Engineer: The target is a DUF771 domain-containing protein from Paenibacillaceae: MEERTEFKIIIDPKYIRQLIEDETRRLLQDKGPGMWWDLKRLEAETCRKRDWLLENVLLNPAFKEQMQFITNNCEGGRWMFRGLEMQRFLDEHFHDLNRPR

The starting antibody Fv, with each chain numbered sequentially, is: VH: QVQLQQSGPELVKPGASVKISCKASGYTFTNNESNWVKQRPGQGLEWIGRINLGDGKTNYSEKFKGKATLTADKSSSTAYMHLSSLTSVDSAVYFCARRLKPSEDDDGKVYWGQGTSVTVSS VL: DILLTQSPAILSVSPGERVSLSCRASQSVQMLLHWYQQRTNGSPRPLIKYAGYLDSGIPSRFSGSGSGTDFTLNINSVESEDIADYFCQQRYGPTYTFGAGTKLELK

In silico complex, binder last:
Amino acid sequence: MEERTEFKIIIDPKYIRQLIEDETRRLLQDKGPGMWWDLKRLEAETCRKRDWLLENVLLNPAFKEQMQFITNNCEGGRWMFRGLEMQRFLDEHFHDLNRPR
Amino acid sequence: QVQLQQSGPELVKPGASVKISCKASGYTFTNNESNWVKQRPGQGLEWIGRINLGDGKTNYSEKFKGKATLTADKSSSTAYMHLSSLTSVDSAVYFCARRLKPSEDDDGKVYWGQGTSVTVSS
Amino acid sequence: DILLTQSPAILSVSPGERVSLSCRASQSVQMLLHWYQQRTNGSPRPLIKYAGYLDSGIPSRFSGSGSGTDFTLNINSVESEDIADYFCQQRYGPTYTFGAGTKLELK
Repeated sequence: MEERTEFKIIIDPKYIRQLIEDETRRLLQDKGPGMWWDLKRLEAETCRKRDWLLENVLLNPAFKEQMQFITNNCEGGRWMFRGLEMQRFLDEHFHDLNRPR
Repeated sequence: QVQLQQSGPELVKPGASVKISCKASGYTFTNNESNWVKQRPGQGLEWIGRINLGDGKTNYSEKFKGKATLTADKSSSTAYMHLSSLTSVDSAVYFCARRLKPSEDDDGKVYWGQGTSVTVSS
Repeated sequence: DILLTQSPAILSVSPGERVSLSCRASQSVQMLLHWYQQRTNGSPRPLIKYAGYLDSGIPSRFSGSGSGTDFTLNINSVESEDIADYFCQQRYGPTYTFGAGTKLELK
């Protein structure tokens, strides 16, 4: 007869999903620099004009999946962004996007 | 003000080749591409290909592979298109279009040359 | 290459009318669709970029809309100087393409 002395934590998958959803909701309600940005705000925060942002960030194929999460993909003819996630993206890619040419 | 000047009209025999030039003035040579477009009389615009003036990289329409070859001279801000083995279907006006990609301070812009007429006749 | 289908091929209108020109892509080009105007014996003139943004110097009677595969160019009140051919262009992939064009003429 094999005796086990291990301690195991059994986690309900629905509980983990709920925790992730709750944390996501909390982050979306964060009052940092603003929850939702429009394009004018993005231009102001990056010191870049619209076409540069469109070509290098928003419609850049390399970032397609990230932009699907961060943006509304201009549905309804107006860009909207998750401000915190966009800020995190810009910080992560600062050197690549601002490389001199 | 950015201006594009294309080389003059060409009248050539079937089987010949031509080289069309497109010189730009009034801008700095950075982050732009030269596009080439064909238009037969009374017809629409056909995109031939593009060349990046910074690194020389090219992309061609499938229809024009083997027909057109794009090159550039960075020092003179001039793009070239070589058309080979000309036949009557190659008779057209050929435009160059210079796309200035967006910079930190300026939105992008597209400038067009005046067009170069190529006539292939026996 | 991505196919762009423009309709109608020819559109006859009276001055002051509102017109809509269609461009349909064979696959999604997101918002990377641009419009050009070409008057008789002229070079193409940039009109609208990224589906909906007016190029510099373009009158506000022009507007564009659409995303993905279906795009529209609108002229709110046609003027005589608007008589031209209109072309859509996609710049989504490494190879660009033009639609066949719509000829706009006054009745």

Analyst: All structures and binding effects here are model predictions, so experiments might show something different.

Engineer: Should the heavy P102L variant bind worse than the starting design?

Analyst: Yes, it is predicted to bind far worse. In the start, this CDR-H3 proline rests against target D51, W52 and E55. With leucine there is no reliable pose to inspect, but the compact ring may both fit that surface and hold the loop in shape. The start remains our template.

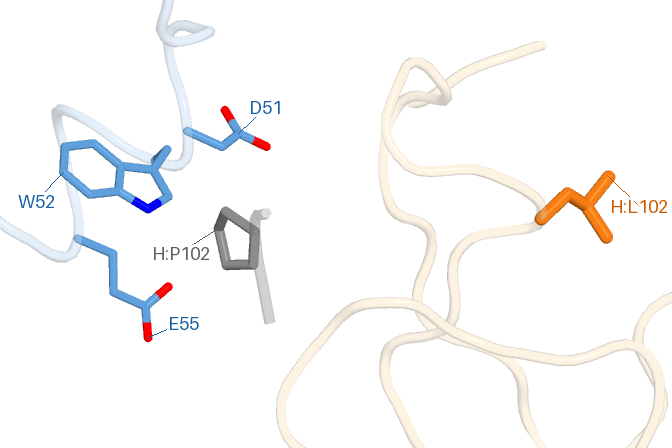
Heavy P102L laid onto the earlier design's pose, with the old side chain gray, the new one orange, and target D51, W52 and E55 blue. Throughout, dashed lines are the polar contacts of just the one model drawn; the discussion ignores those that don't recur across predictions.

Engineer: Does heavy R99H reduce affinity?

Analyst: No, predicted affinity seems steady. The CDR-H3 arginine forms a salt bridge with target E55, whereas histidine makes no lasting contact, and light K49 also stops packing against target D51. The bridge apparently adds little, perhaps because water competes for both charges. The template keeps arginine.

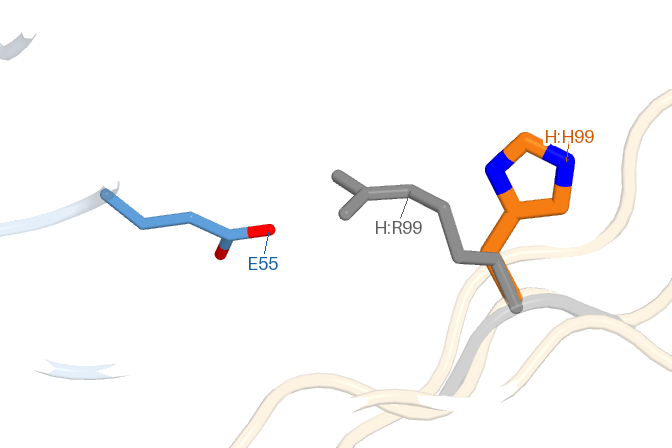
Heavy R99H beside target E55.

Engineer: Which direction does binding move with heavy S103W and E104D together?

Analyst: Sharply downward in the prediction. In the template, heavy S103 only grazes target W52, while heavy E104 lies against target R48. The variant has no dependable pose. Tryptophan might crowd the loop, or the shorter aspartate might fit poorly, but the pair doesn't separate those possibilities.

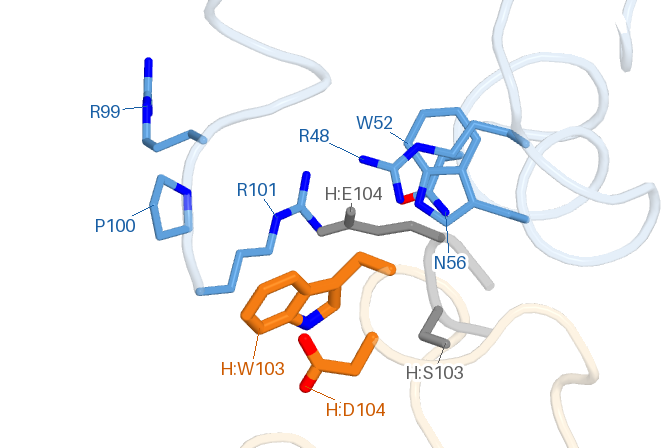
Heavy S103W and E104D with target R48, W52, N56, R99, P100 and R101.

Engineer: How does heavy G108S change affinity?

Analyst: It probably raises it, according to the model. Glycine at this CDR-H3 position hydrogen-bonds to target D51 through its backbone. Serine keeps that bond and adds another through its side chain. A small hydroxyl is a natural partner for a carboxylate, which plausibly explains the gain, even though light K49 loses its packing on target D51. This becomes the template.

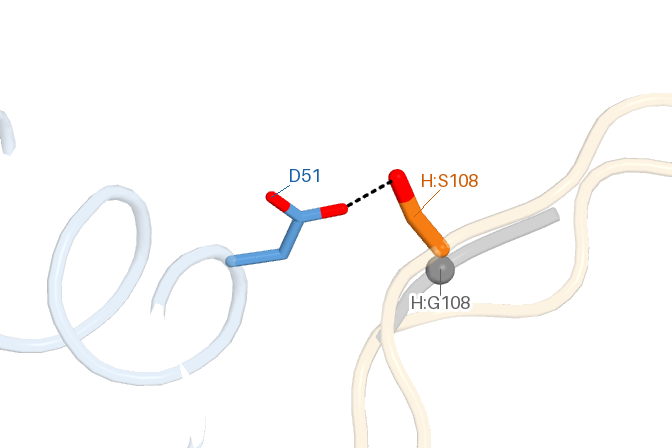
Heavy G108S beside target D51.

Engineer: In which direction do light M31I and Y50H push binding?

Analyst: Steeply downward, as modelled. Light M31, in CDR-L1, nestles against target L59, C74 and W79. Light Y50, in CDR-L2, covers target D51, L54 and E55 and hydrogen-bonds to E55. No trustworthy pose emerges with the mutations. Branched isoleucine is less adaptable than methionine, and histidine has less reach than tyrosine, so either or both could be responsible.

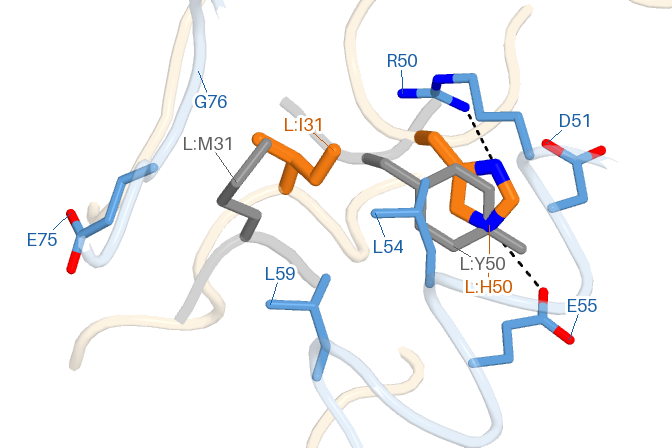
Light Y50H and M31I with target R50, D51, L54, E55, L59, E75 and G76.

Engineer: Does heavy E104P bring about stronger binding than the template's?

Analyst: Yes, stronger binding is predicted. The glutamate packs against target R48 and forms a salt bridge with it. Proline gives up the bridge but keeps the packing, reaches target W52, and gains a backbone-to-backbone hydrogen bond with target K49. Its ring may steady CDR-H3 in a shape that fits more closely. We carry it forward.

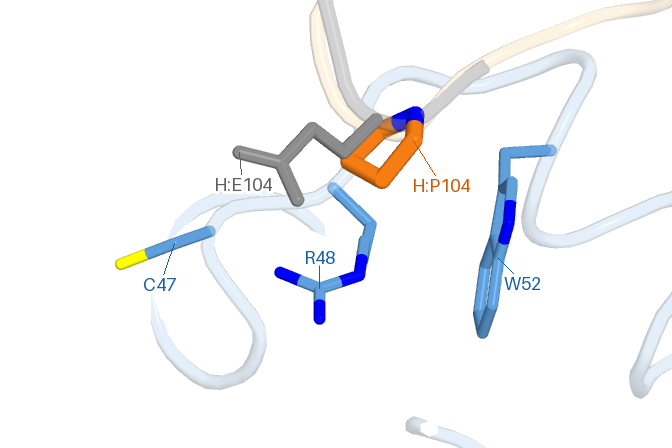
Heavy E104P with target C47, R48 and W52.

Engineer: Should a variant with heavy P102K and light Y53A bind worse than the template?

Analyst: Yes, much worse in the prediction. It replaces the proline that sits on target D51, W52 and E55, and removes a CDR-L2 ring lying against target R50 and L54. The resulting pose is too uncertain to read. Losing that proline is already costly with leucine, so the alanine's share is unclear.

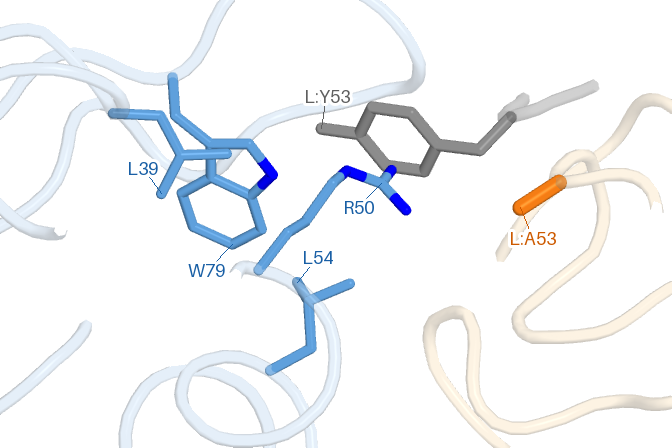
Light Y53A with target L39, R50, L54 and W79.

Engineer: Do light L32F and G52Y reduce affinity?

Analyst: No, computed affinity seems to increase. In CDR-L1, leucine touches target L59, and phenylalanine spans both L59 and E55. In CDR-L2, glycine has no stable contact, and tyrosine reaches target G77. Light Q30 loses its packing on target L59, but the two rings probably cover more surface overall. This variant can't divide the credit, and both enter the template.

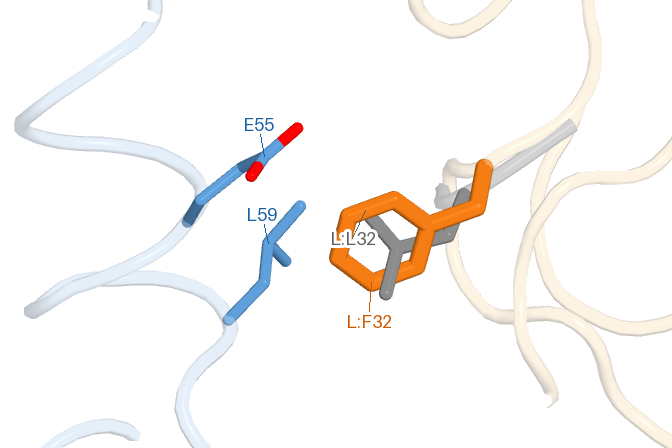
Light L32F with target E55 and L59.

Engineer: Which direction does binding move with heavy S103K?

Analyst: Nowhere; the prediction stays flat. Serine brushes target K49 and W52, and lysine brushes only W52. Neither engages the target much, which probably leaves room for a flexible, charged side chain. Serine stays.

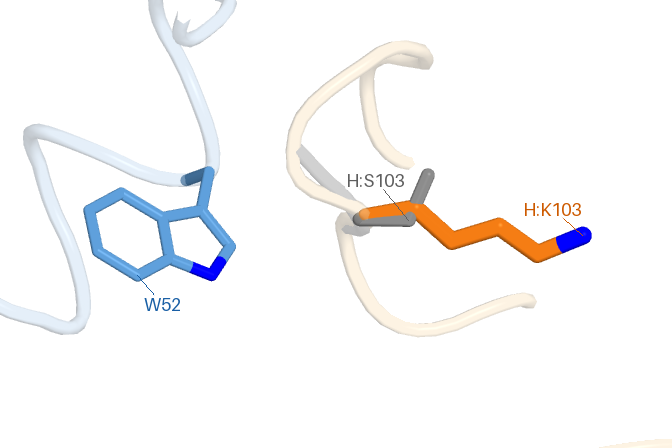
Heavy S103K beside target W52.

Engineer: How does light Y53L change affinity?

Analyst: The model suggests it lowers it greatly. In the current template, the tyrosine packs against target R50 and L54 and hydrogen-bonds to target W79. Leucine retains only the R50 contact. Being hydrophobic seems insufficient here: the site appears to favor a long, flat ring with a polar tip.

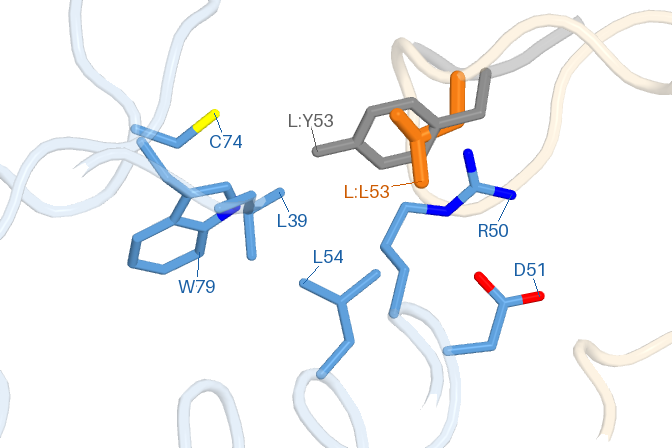
Light Y53L with target L39, R50, D51, L54, C74 and W79.

Engineer: In which direction does light Y53E push binding?

Analyst: Downward, in the prediction. Glutamate also keeps target R50 while losing L54 and W79, and it brings a negative charge near target D51. Heavy S108 trades its side-chain bond to D51 for packing, and light Y52 leaves target G77 to hydrogen-bond with target W79. That substitute bond might soften the loss, though the contacts don't settle why glutamate fares less badly than leucine.

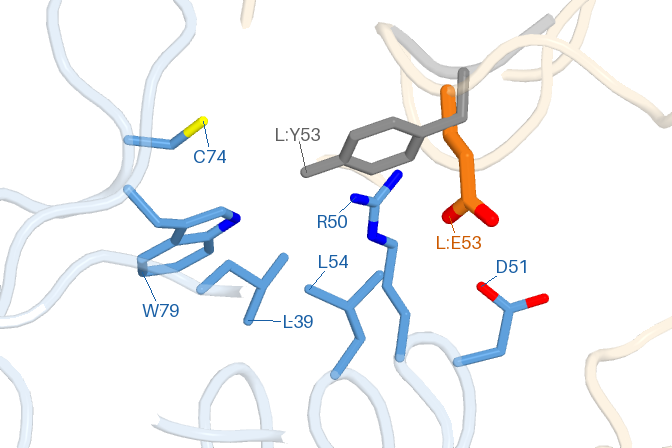
Light Y53E with target L39, R50, D51, L54, C74 and W79.

Engineer: Does heavy D106G bring about stronger binding?

Analyst: No, predicted binding matches the template's. Aspartate and glycine both just skim target K49, so this CDR-H3 charge seems to contribute little despite the nearby lysine. The template is unchanged.

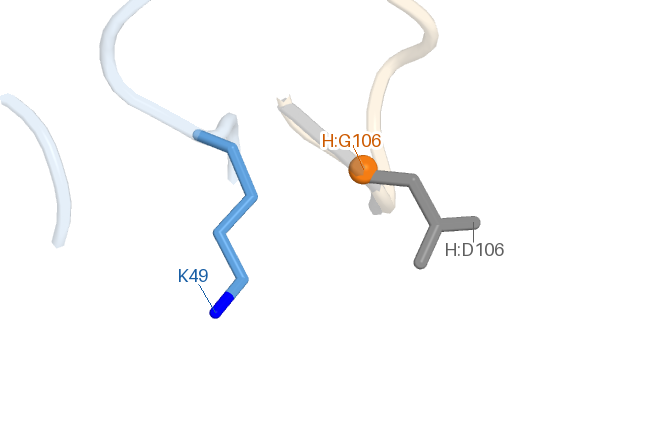
Heavy D106G beside target K49.

Engineer: Should the heavy S108Y variant bind worse than the template?

Analyst: Yes, it is expected to bind far worse. The backbone bond to target D51 survives, but the serine hydroxyl's bond gives way to packing. Light Y50 also loses its packing on target E55 and picks up target L59. Since even glycine does reasonably here, the ring's bulk probably disturbs the fit, beyond the cost of one bond.

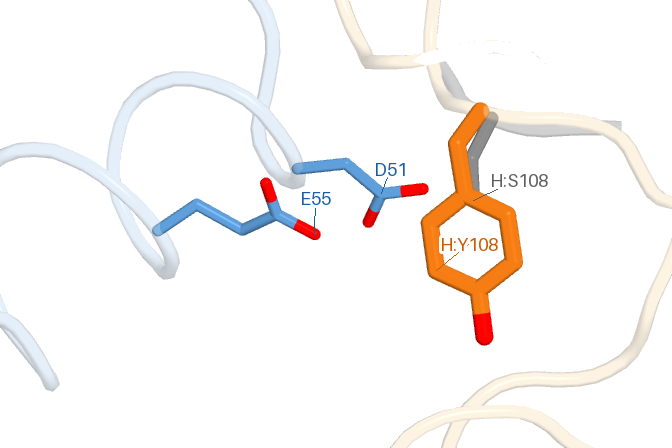
Heavy S108Y with target D51 and E55.

Engineer: Does light Q30N reduce affinity?

Analyst: No, it seems steady in the model. This CDR-L1 glutamine now makes only glancing contact with target L59, as does asparagine. Shortening a peripheral amide apparently matters little, and glutamine stays.

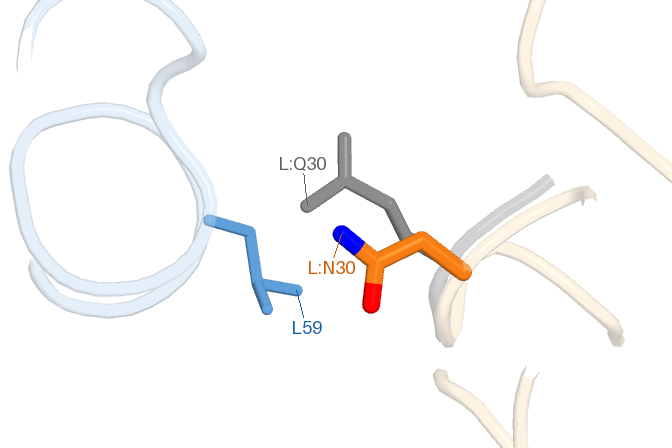
Light Q30N beside target L59.

Engineer: Which direction does binding move with heavy R99M and P104S?

Analyst: Downward, as computed. Methionine loses the salt bridge to target E55. Serine still touches target R48, but lacks the proline's packing on target W52 and its backbone bond with target K49. Because histidine drops the same bridge with little effect, I suspect the lost proline, although neither mutation appears alone.

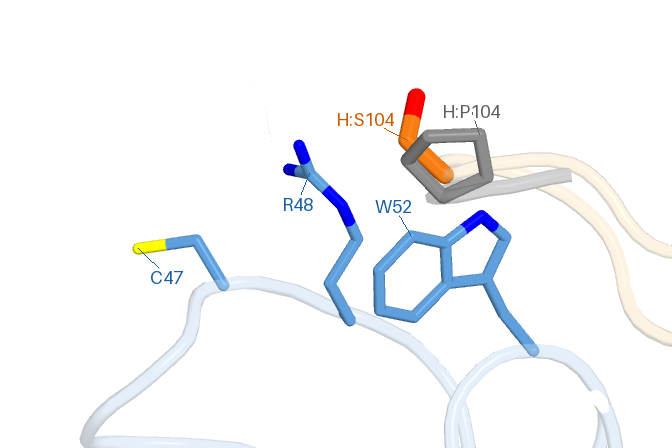
Heavy P104S with target C47, R48 and W52.

Engineer: How do heavy P102A and light Y53R change affinity?

Analyst: They probably lower it a great deal, going by the prediction. Alanine keeps target D51 and W52 but loses E55. Arginine gains a salt bridge with target D51, yet loses target L54 and W79 and lies against the like-charged target R50. Heavy D107 also loses its bond to the backbone of that R50. New packing by light K49, Y50 and Y52 doesn't appear to compensate, and either mutation could contribute to the drop.

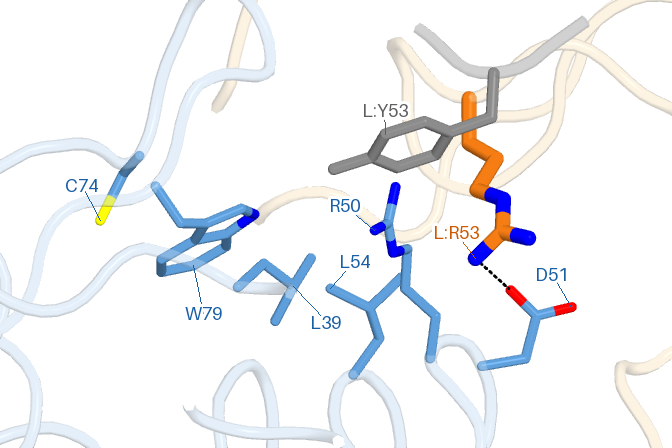
Light Y53R with target L39, R50, D51, L54, C74 and W79.

Engineer: In which direction do heavy D106G and light Y52G push binding?

Analyst: Downward, the model says. Heavy position 106 still only skims target K49, while removing the light-chain tyrosine loses the contact with target G77. Heavy D106G is neutral alone, so the tyrosine probably matters in its own right. A target glycine leaves exposed backbone for a flat ring to rest on.

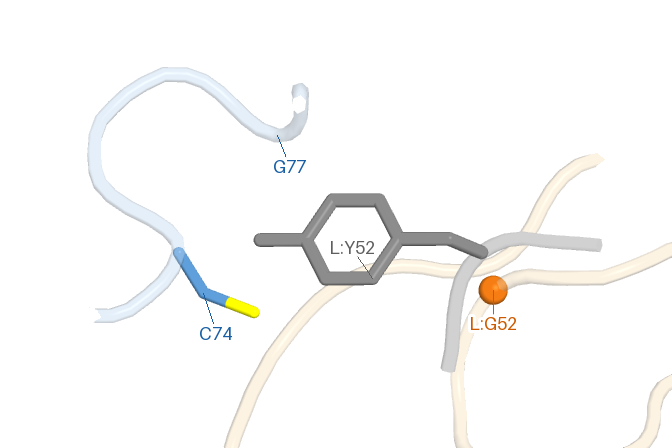
Light Y52G with target C74 and G77.

Engineer: Do heavy S108T and light Y52S bring about stronger binding?

Analyst: No, predicted binding weakens. Threonine keeps the backbone bond to target D51 but, despite its hydroxyl, misses the side-chain bond. The new light-chain serine loses target G77 and only grazes G76. Light M31 leaves target C74, and both it and light S67 meet target E75. Each mutation removes a plausibly useful contact, so neither can take all the blame.

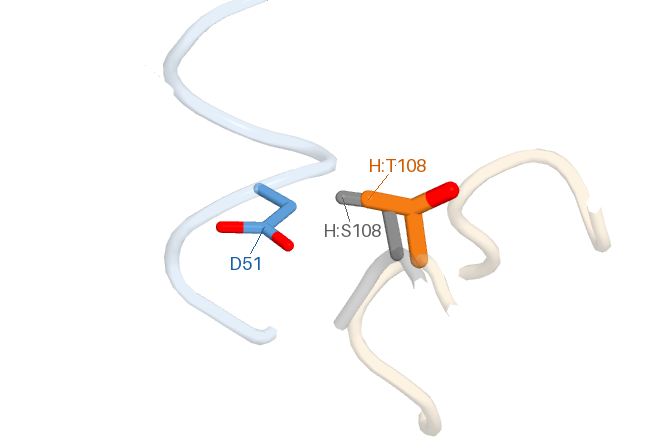
Heavy S108T beside target D51.

Engineer: Which design comes out best overall?

Analyst: The template carrying heavy E104P and G108S with light L32F and G52Y. It has a confidently modelled interface and is predicted to bind far better than the start. Its sequence is: VH: QVQLQQSGPELVKPGASVKISCKASGYTFTNNESNWVKQRPGQGLEWIGRINLGDGKTNYSEKFKGKATLTADKSSSTAYMHLSSLTSVDSAVYFCARRLKPSPDDDSKVYWGQGTSVTVSS VL: DILLTQSPAILSVSPGERVSLSCRASQSVQMFLHWYQQRTNGSPRPLIKYAYYLDSGIPSRFSGSGSGTDFTLNINSVESEDIADYFCQQRYGPTYTFGAGTKLELK

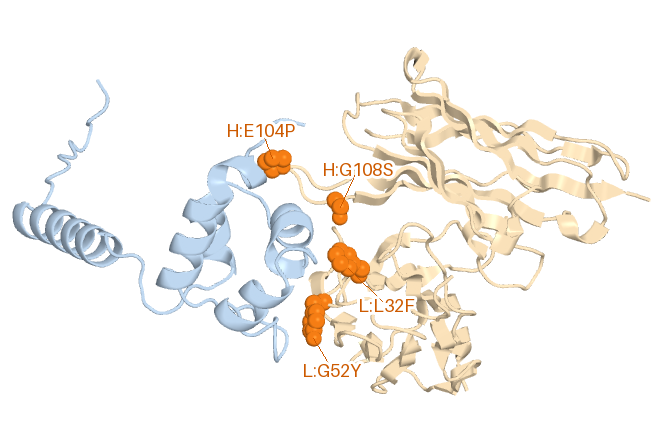
The whole final complex, with the target pale blue, the binder pale orange, and side chains that differ from the start as orange spheres.

Engineer: What does this target want from a binder?

Analyst: The predictions favor a close fit around the target helix bearing D51, W52, L54 and E55. On the heavy chain, that means compact prolines at 102 and 104 against target W52, and a small serine at 108 bonding to target D51.

On the light chain, they favor aromatic rings, most clearly Y53 across target R50, L54 and W79, and probably Y52 on target G77. Light F32, Y50 and M31 cover the stretch around target E55 and L59, though the evidence for each comes only from paired mutations.

Salt bridges look less decisive, since heavy 99 and 104 can each give one up. Heavy D107 and light K49 pair with target R50 and D51 respectively, but their worth is untested. Heavy 103 and 106 and light 30 tolerate the single mutations tried. The predictions argue against replacing either proline, putting bulk at heavy 108, or exchanging light Y53 for an aliphatic or charged side chain.